Scientist: A methionine sits in a loop at this site on glycine hydroxymethyltransferase, with several lysines nearby. The target reads: MPFLLCIQATTPEYKAYQEQVLSNSAKFAQALTEKGYELVSGGTENHLVLVNLKNKGIDGSRVEKVLKSVHIAANKITVPGDVSAMVPGGIRMGTPALTSRGFVEEDFVKVAEYFDASVNLALKIKAESKGTKLKDFVETLQSSSYVQSEIAKLRHDVEEFAKQFPTIGFEKATMKYKK

The starting minibinder, which meets it with two helices, reads: MSVEEAIRRERRIFRMLDDLSDLYEATEERNYRFGERLGIADSPEFERFEDDLERAFNRAFRALMALAAEARALQ

Computed backbone of the complex, before any changes:
């Protein structure tokens, strides 16, 4: 296993994949910045995009729940300036998994659109929640027929977009990008 | 301590903060389900316990954030 891993890490296809991961992260970050999102600078890994949600008036816990509901992979994170463990201020997303399915830079522009739609929906759910706690948000998310209809529409759009991209085996055809 | 070591220390502390946030959410969900199962989730006593739980987690959170601020000051 270690010998095979070393050989794989030096192949032109693996190098092209790594370069595409980084290019996709840069484009994704640019698309999010153009939509008014602040990014957390100084991350250790260039394959990750870290979003500070404070300027949008919402936290990562709430946004994470909506993103998961529409099938966008993301994790909430603590950001500088956070004051409570209950209310982490950010979201972390990576590009390797989607890049391995053949996503390129312009596909991440669409991902940024879906991310932004998810944040806007989370803001609506937060405004309609009867209390200020995360459990109140979850209750509204789960019980409001309007919210569930909006979730289903966005999830459908996300799934139809993602279906255009094959799974394992297509990576070699789409990893022509090099350097 | 070098600037590079201070940066690594700050990043390590933020990973601890993320773990603490995840632990709090999991603990809150477990406690809420307990309260629902017993029919006490709306009681004043349950709400006071939830407040105590929040305060305990936020004490740890503030301690770690203070360490992160010290690491930041060395950069």
């Amino acid at each position: 296993m270690p010998f095979l891993l070393c050989i794989q890490a030096t192949t032109p296809e693996y190098k092209a994949y790594q370069e595409q991961v980084l290019s996709n992260s840069a484009k994704f970050a640019q698309a999010l910045t153009e939509k008014g999102y602040e990014l957390v600078s100084g991350g250790t890994e260039n394959h990750l995009v870290l979003v500070n949600l404070k300027n949008k008036g919402i936290d990562g816990s709430r946004v994470e729940k909506v993103l998961k509901s529409v099938h966008i992979a993301a994790n909430k994170i603590t950001v500088p300036g956070d004051v409570s463990a209950m209310v982490p201020g950010g979201i972390r997303m990576g590009t390797p998994a989607l890049t391995s399915r053949g996503f390129v830079e312009e596909d991440f522009v669409k991902v940024a659109e879906y991310f932004d739609a998810s944040v806007n929906l989370a803001l609506k759910i937060k405004a309609e929640s009867k209390g200020t706690k995360l459990k109140d948000f979850v209750e509204t998310l789960q019980s409001s027929s309007y919210v569930q209809s909006e979730i289903a529409k966005l999830r459908h759009d996300v799934e139809e977009f993602a279906k255009q991209f094959p799974t394992i085996g297509f990576e070699k055809a789409t990893m022509k990008y090099k350097k | 301590m070098s600037v590079e070591e201070a940066i690594r220390r700050e990043r390590r502390i933020f990973r601890m903060l993320d773990d603490l946030s995840d632990l709090y959410e999991a603990t809150e969900e477990r406690n809420y389900r307990f309260g629902e199962r017993l029919g006490i989730a709306d009681s004043p006593e349950f709400e006071r316990f939830e407040d105590d739980l929040e305060r305990a987690f936020n004490r740890a959170f503030r301690a770690l954030m203070a360490l992160a601020a010290e690491a930041r000051a060395l950069q």

Colleague: None of these binders has been made or assayed, so every structure and outcome is a prediction. Each trial alters the parent, the best design so far.

Scientist: What comes of changing the binder's serine 21 to methionine, phenylalanine 61 to leucine and methionine 65 to lysine?

Colleague: The variant comes out far behind in the prediction, with no reliable placement. In the parent, first-helix Ser21 hydrogen-bonds to the target's Ala85 backbone, while second-helix Phe61 covers target Thr78 and Asp82 through Ala85. No single substitution can be blamed.

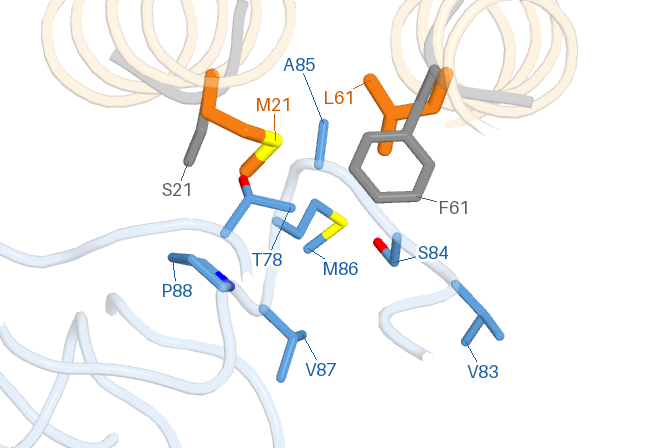
Leu61 and Met21 are overlaid on the parent's pose near target Thr78 and Ala85, with old side chains gray, new ones orange and target residues blue. Here and below, any dashes link polar atoms that lie close in one sampled model; the text goes by what most predictions agree on, which may be fewer bonds.

Scientist: And serine 21 to valine alone?

Colleague: It outperforms in silico and becomes the parent. Val21 trades the hydrogen bond for packing against target Lys76, Ala85 and Pro88, suggesting that a compact nonpolar group suits this spot.

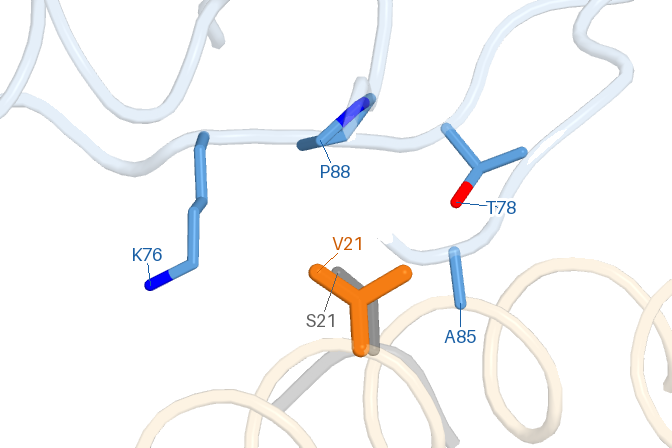
Val21 replaces serine beside target Lys76, Ala85 and Pro88.

Scientist: Leucine 17 to tyrosine, with glutamate 54 to histidine?

Colleague: The pair is predicted to be very harmful. The parent's Leu17, on the first helix, rests on target Thr78, and Glu54, on the second, touches target Met86. The variant cannot be docked convincingly.

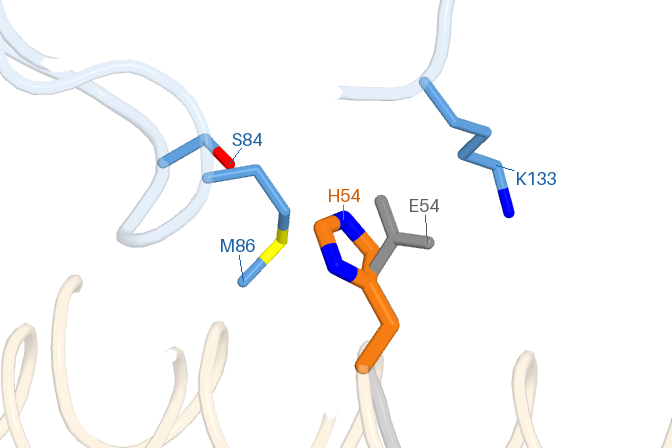
His54 is superimposed on the parent's pose near target Met86.

Scientist: Tyrosine 24 to tryptophan, glutamate 54 to aspartate and asparagine 58 to aspartate?

Colleague: These come out ahead in the prediction, and all carry forward. On the first helix, Trp24 keeps target Met86 and also reaches Leu134. Binder Asp54 still touches Met86, and Asp58 retains hydrogen bonds to target Ser84 and Ala85. Binder Glu50 gains a salt bridge to target Lys135. The broader ring may help, but its effect isn't isolated.

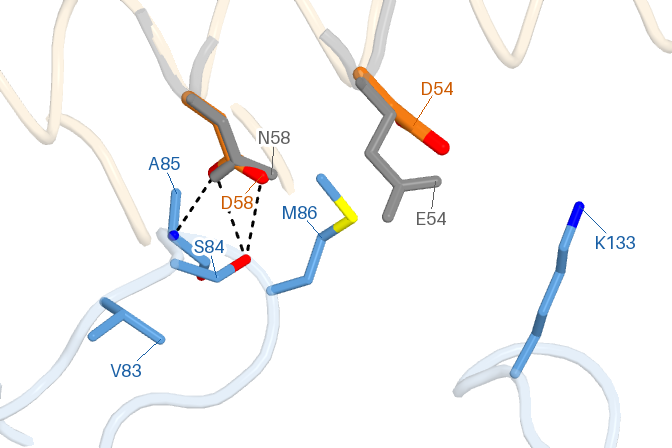
The new Asp54 and Asp58 appear with target Ser84, Ala85 and Met86.

Scientist: What about valine 21 to serine, tryptophan 24 to tyrosine and phenylalanine 61 to histidine?

Colleague: That set greatly underperforms in silico. Ser21 regains its hydrogen bond but gives up valine's packing, Tyr24 misses target Leu134, and His61 misses target Thr78. Salt bridges to target Lys133 and Lys135 also vanish, so several losses may add up.

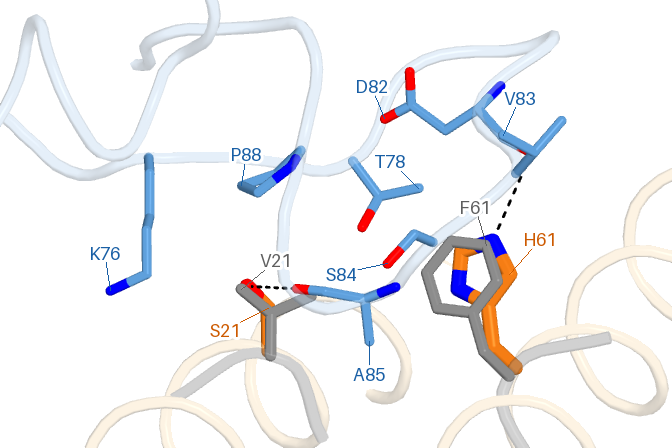
Ser21 and His61 replace valine and phenylalanine near target Thr78, Ala85 and Pro88.

Scientist: Phenylalanine 14 to asparagine?

Colleague: It is predicted to be harmful. The first-helix ring lies across target Thr78, Val79 and Pro80, whereas asparagine makes no lasting contact, probably being too short and polar.

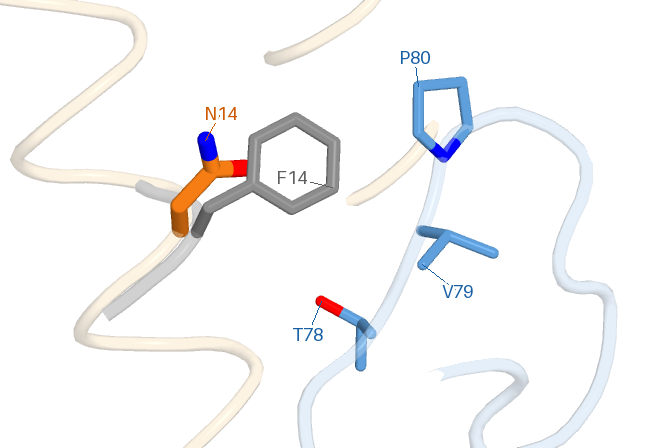
Asn14 replaces phenylalanine near target Thr78, Val79 and Pro80.

Scientist: Arginine 11 to threonine, aspartate 18 to asparagine and arginine 72 to isoleucine?

Colleague: Together they come out behind in the prediction. On the first helix, Thr11 loses a glancing contact with target Thr44, and Asn18 keeps the hydrogen bonds to target Thr78 but leaves Ile77. Binder Tyr32 also leaves target Lys135. New packing between second-helix Ile72 and target Pro80 apparently doesn't compensate.

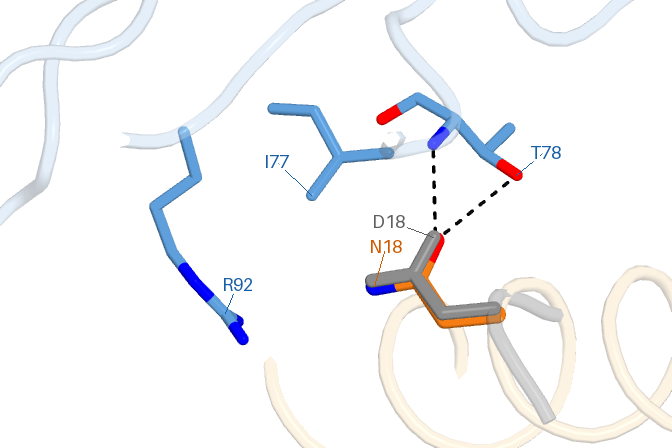
Asn18 replaces aspartate near target Ile77, Thr78 and Arg92.

Scientist: How does methionine 65 to leucine fare?

Colleague: It underperforms in silico. Methionine leans from the second helix onto target Asp82, while leucine only grazes Asp82 and Val83. A flexible, unbranched nonpolar chain may fit better.

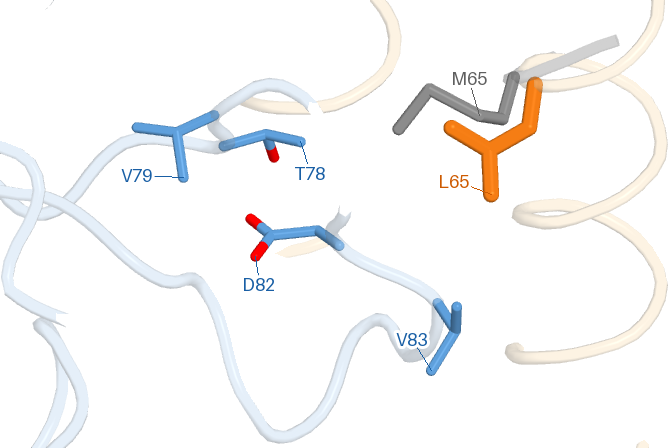
Leu65 replaces methionine beside target Asp82 and Val83.

Scientist: Phenylalanine 14 to arginine, plus methionine 65 to histidine?

Colleague: The prediction puts them behind the parent. Arg14 hydrogen-bonds to target Thr78 and touches Val79 but loses Pro80, and His65 merely brushes target Asp82. The new bond seemingly cannot replace the lost packing.

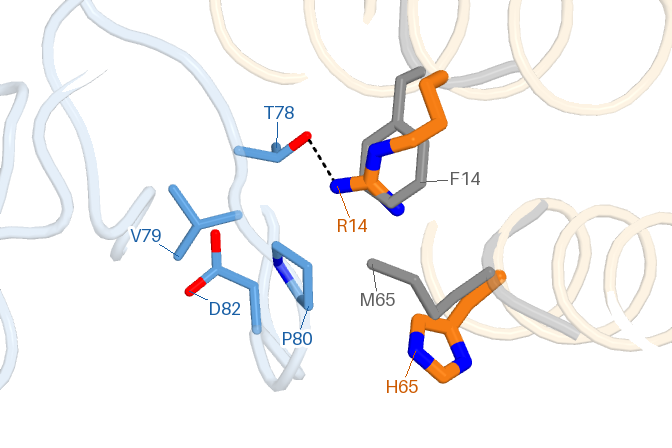
The substituted Arg14 and His65 appear with target Thr78, Pro80 and Asp82.

Scientist: Glutamate 25 to proline, glutamate 50 to asparagine and aspartate 58 to asparagine?

Colleague: These are predicted to be very harmful, leaving no trustworthy bound structure. They remove the charges pairing Glu25 with target Lys65 and Lys76, and Glu50 with target Lys135. Proline may also distort the first helix. Asn58 is a less likely cause, since earlier parents accommodate it.

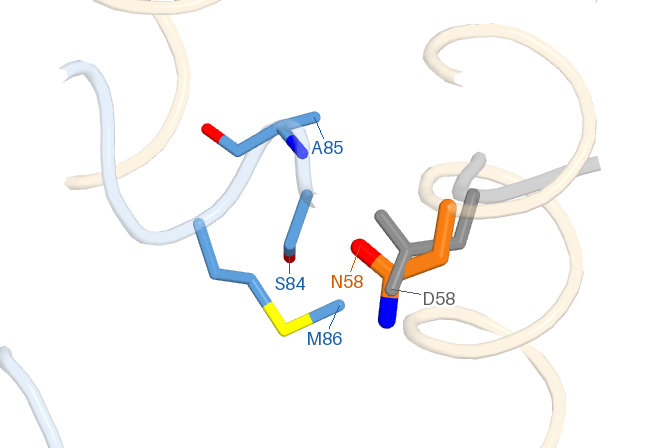
Asn58 is overlaid on the parent's pose beside target Ser84 and Ala85.

Scientist: Phenylalanine 14 to alanine, aspartate 51 to isoleucine and arginine 62 to leucine?

Colleague: They come out far behind in the prediction. Ala14 no longer reaches the target loop, and second-helix Ile51 forfeits a salt bridge to target Lys133. Binder Glu50 loses its bridge too. Those losses plausibly outweigh Leu62's closer contact with target Val83.

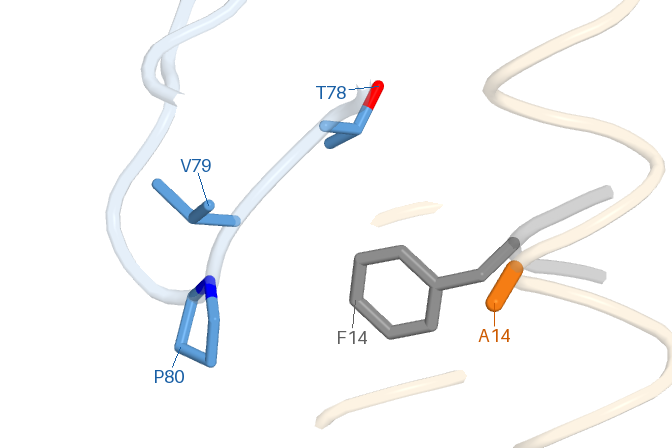
Ala14 replaces phenylalanine near target Thr78, Val79 and Pro80.

Scientist: What does leucine 17 to tyrosine do by itself?

Colleague: It underperforms severely in silico, again without a dependable placement. The space leucine occupies against target Thr78 is probably too tight for tyrosine, which could also explain the earlier paired trial.

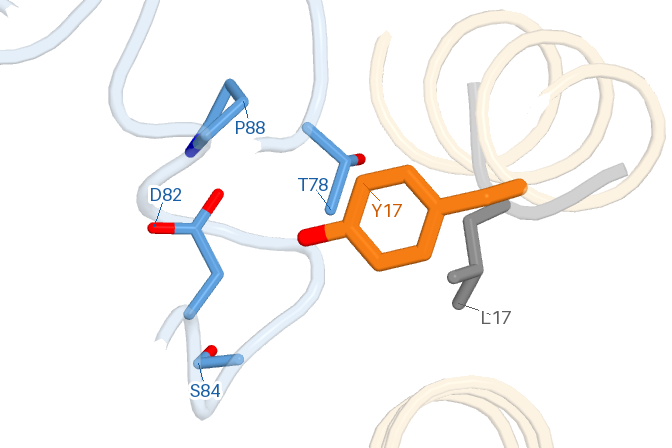
Tyr17 is laid onto the parent's pose near target Thr78 and Pro88.

Scientist: Arginine 11 to alanine, tryptophan 24 to arginine and methionine 65 to arginine?

Colleague: They fall far behind in the prediction. Ala11 leaves target Thr44, Arg24 exchanges target Leu134 for Ala85, and Arg65 swaps packing on target Asp82 for a backbone hydrogen bond. Binder Glu25 loses its bridge to target Lys65. Positive charge at 24 may sit poorly near the target's lysines.

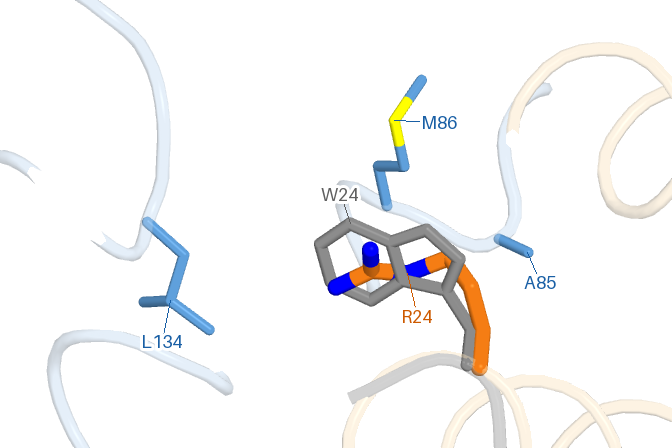
Arg24 replaces tryptophan near target Ala85, Met86 and Leu134.

Scientist: Arginine 11 to glutamine, leucine 17 to serine and arginine 72 to valine?

Colleague: This combination is predicted to be very harmful. Ser17 still touches target Thr78 and adds a hydrogen bond, Gln11 still grazes target Thr44, and position 72 stays uninvolved. Binder Met65 loses target Asp82, while binder Arg62 gains a hydrogen bond to the target's Val83 backbone. Leucine's nonpolar bulk may matter, but the contacts don't explain so large a drop.

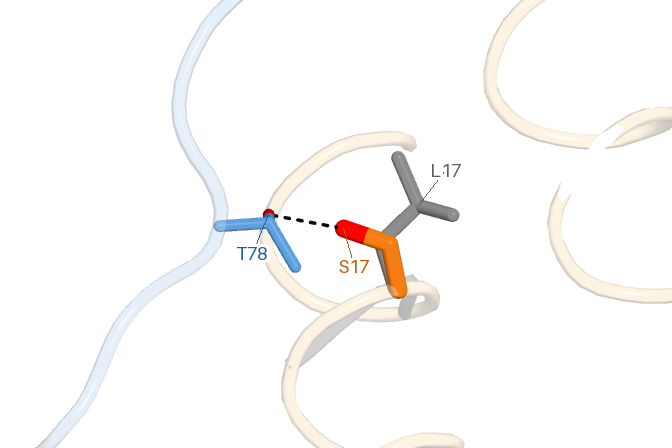
Ser17 replaces leucine beside target Thr78.

Scientist: Valine 21 to phenylalanine, with aspartate 22 to histidine?

Colleague: The pair heavily underperforms in silico and has no credible docked arrangement. Phenylalanine may overfill valine's niche, while histidine removes the charge that pairs with target Lys76. Either could be responsible.

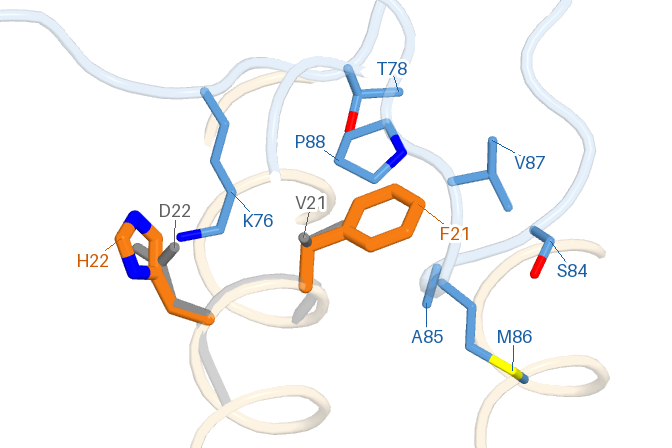
Phe21 and His22 are superimposed on the parent's pose near target Lys76, Ala85 and Pro88.

Scientist: Phenylalanine 14 to tyrosine and glutamate 36 to lysine?

Colleague: Together they are predicted to be helpful, and both are kept. Tyr14 preserves the ring's contacts with target Thr78, Val79 and Pro80, and first-helix Lys36 now skims target Glu139. Binder Arg11 gains a salt bridge to target Glu45, and Arg62 a hydrogen bond to the target's Val83 backbone. Neither substitution can take sole credit.

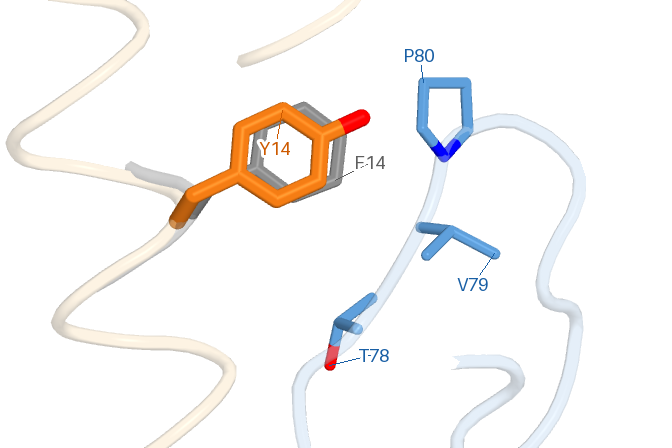
Tyr14 replaces phenylalanine beside target Thr78, Val79 and Pro80.

Scientist: Which design is best overall?

Colleague: That one, far ahead of the start in the prediction and with a confidently modelled interface. It carries Tyr14, Val21, Trp24, Lys36, Asp54 and Asp58: MSVEEAIRRERRIYRMLDDLVDLWEATEERNYRFGKRLGIADSPEFERFEDDLDRAFDRAFRALMALAAEARALQ

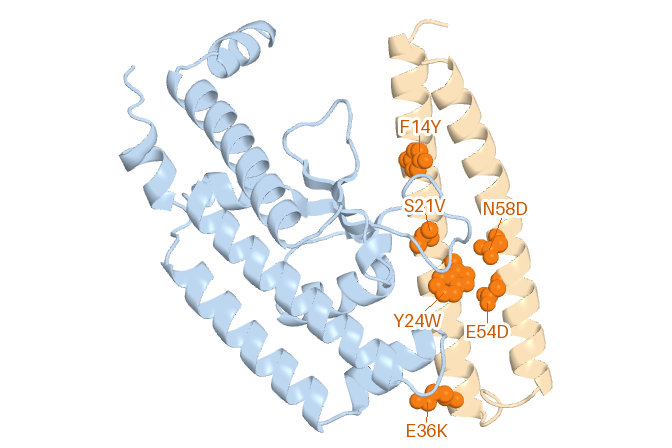
The final complex shows the target in pale blue and the binder in pale orange, with substituted side chains as orange spheres.

Scientist: What does this target want from a binder?

Colleague: The predictions favor nonpolar cover for the target loop from Thr78 to Pro88: aromatic rings at binder positions 14, 24 and 61, leucine at 17, valine at 21 and methionine at 65. Around these, the favored design has Asp18 and Asp58 hydrogen-bonding to the loop, and acids at 22, 25, 50 and 51 meeting target lysines. The predictions argue against tyrosine at 17 and against losing the ring at 14. Less certainly, since the substitutions come in groups, they disfavor bulk at 21, proline at 25, removing those acids, and trading packing for polar contacts.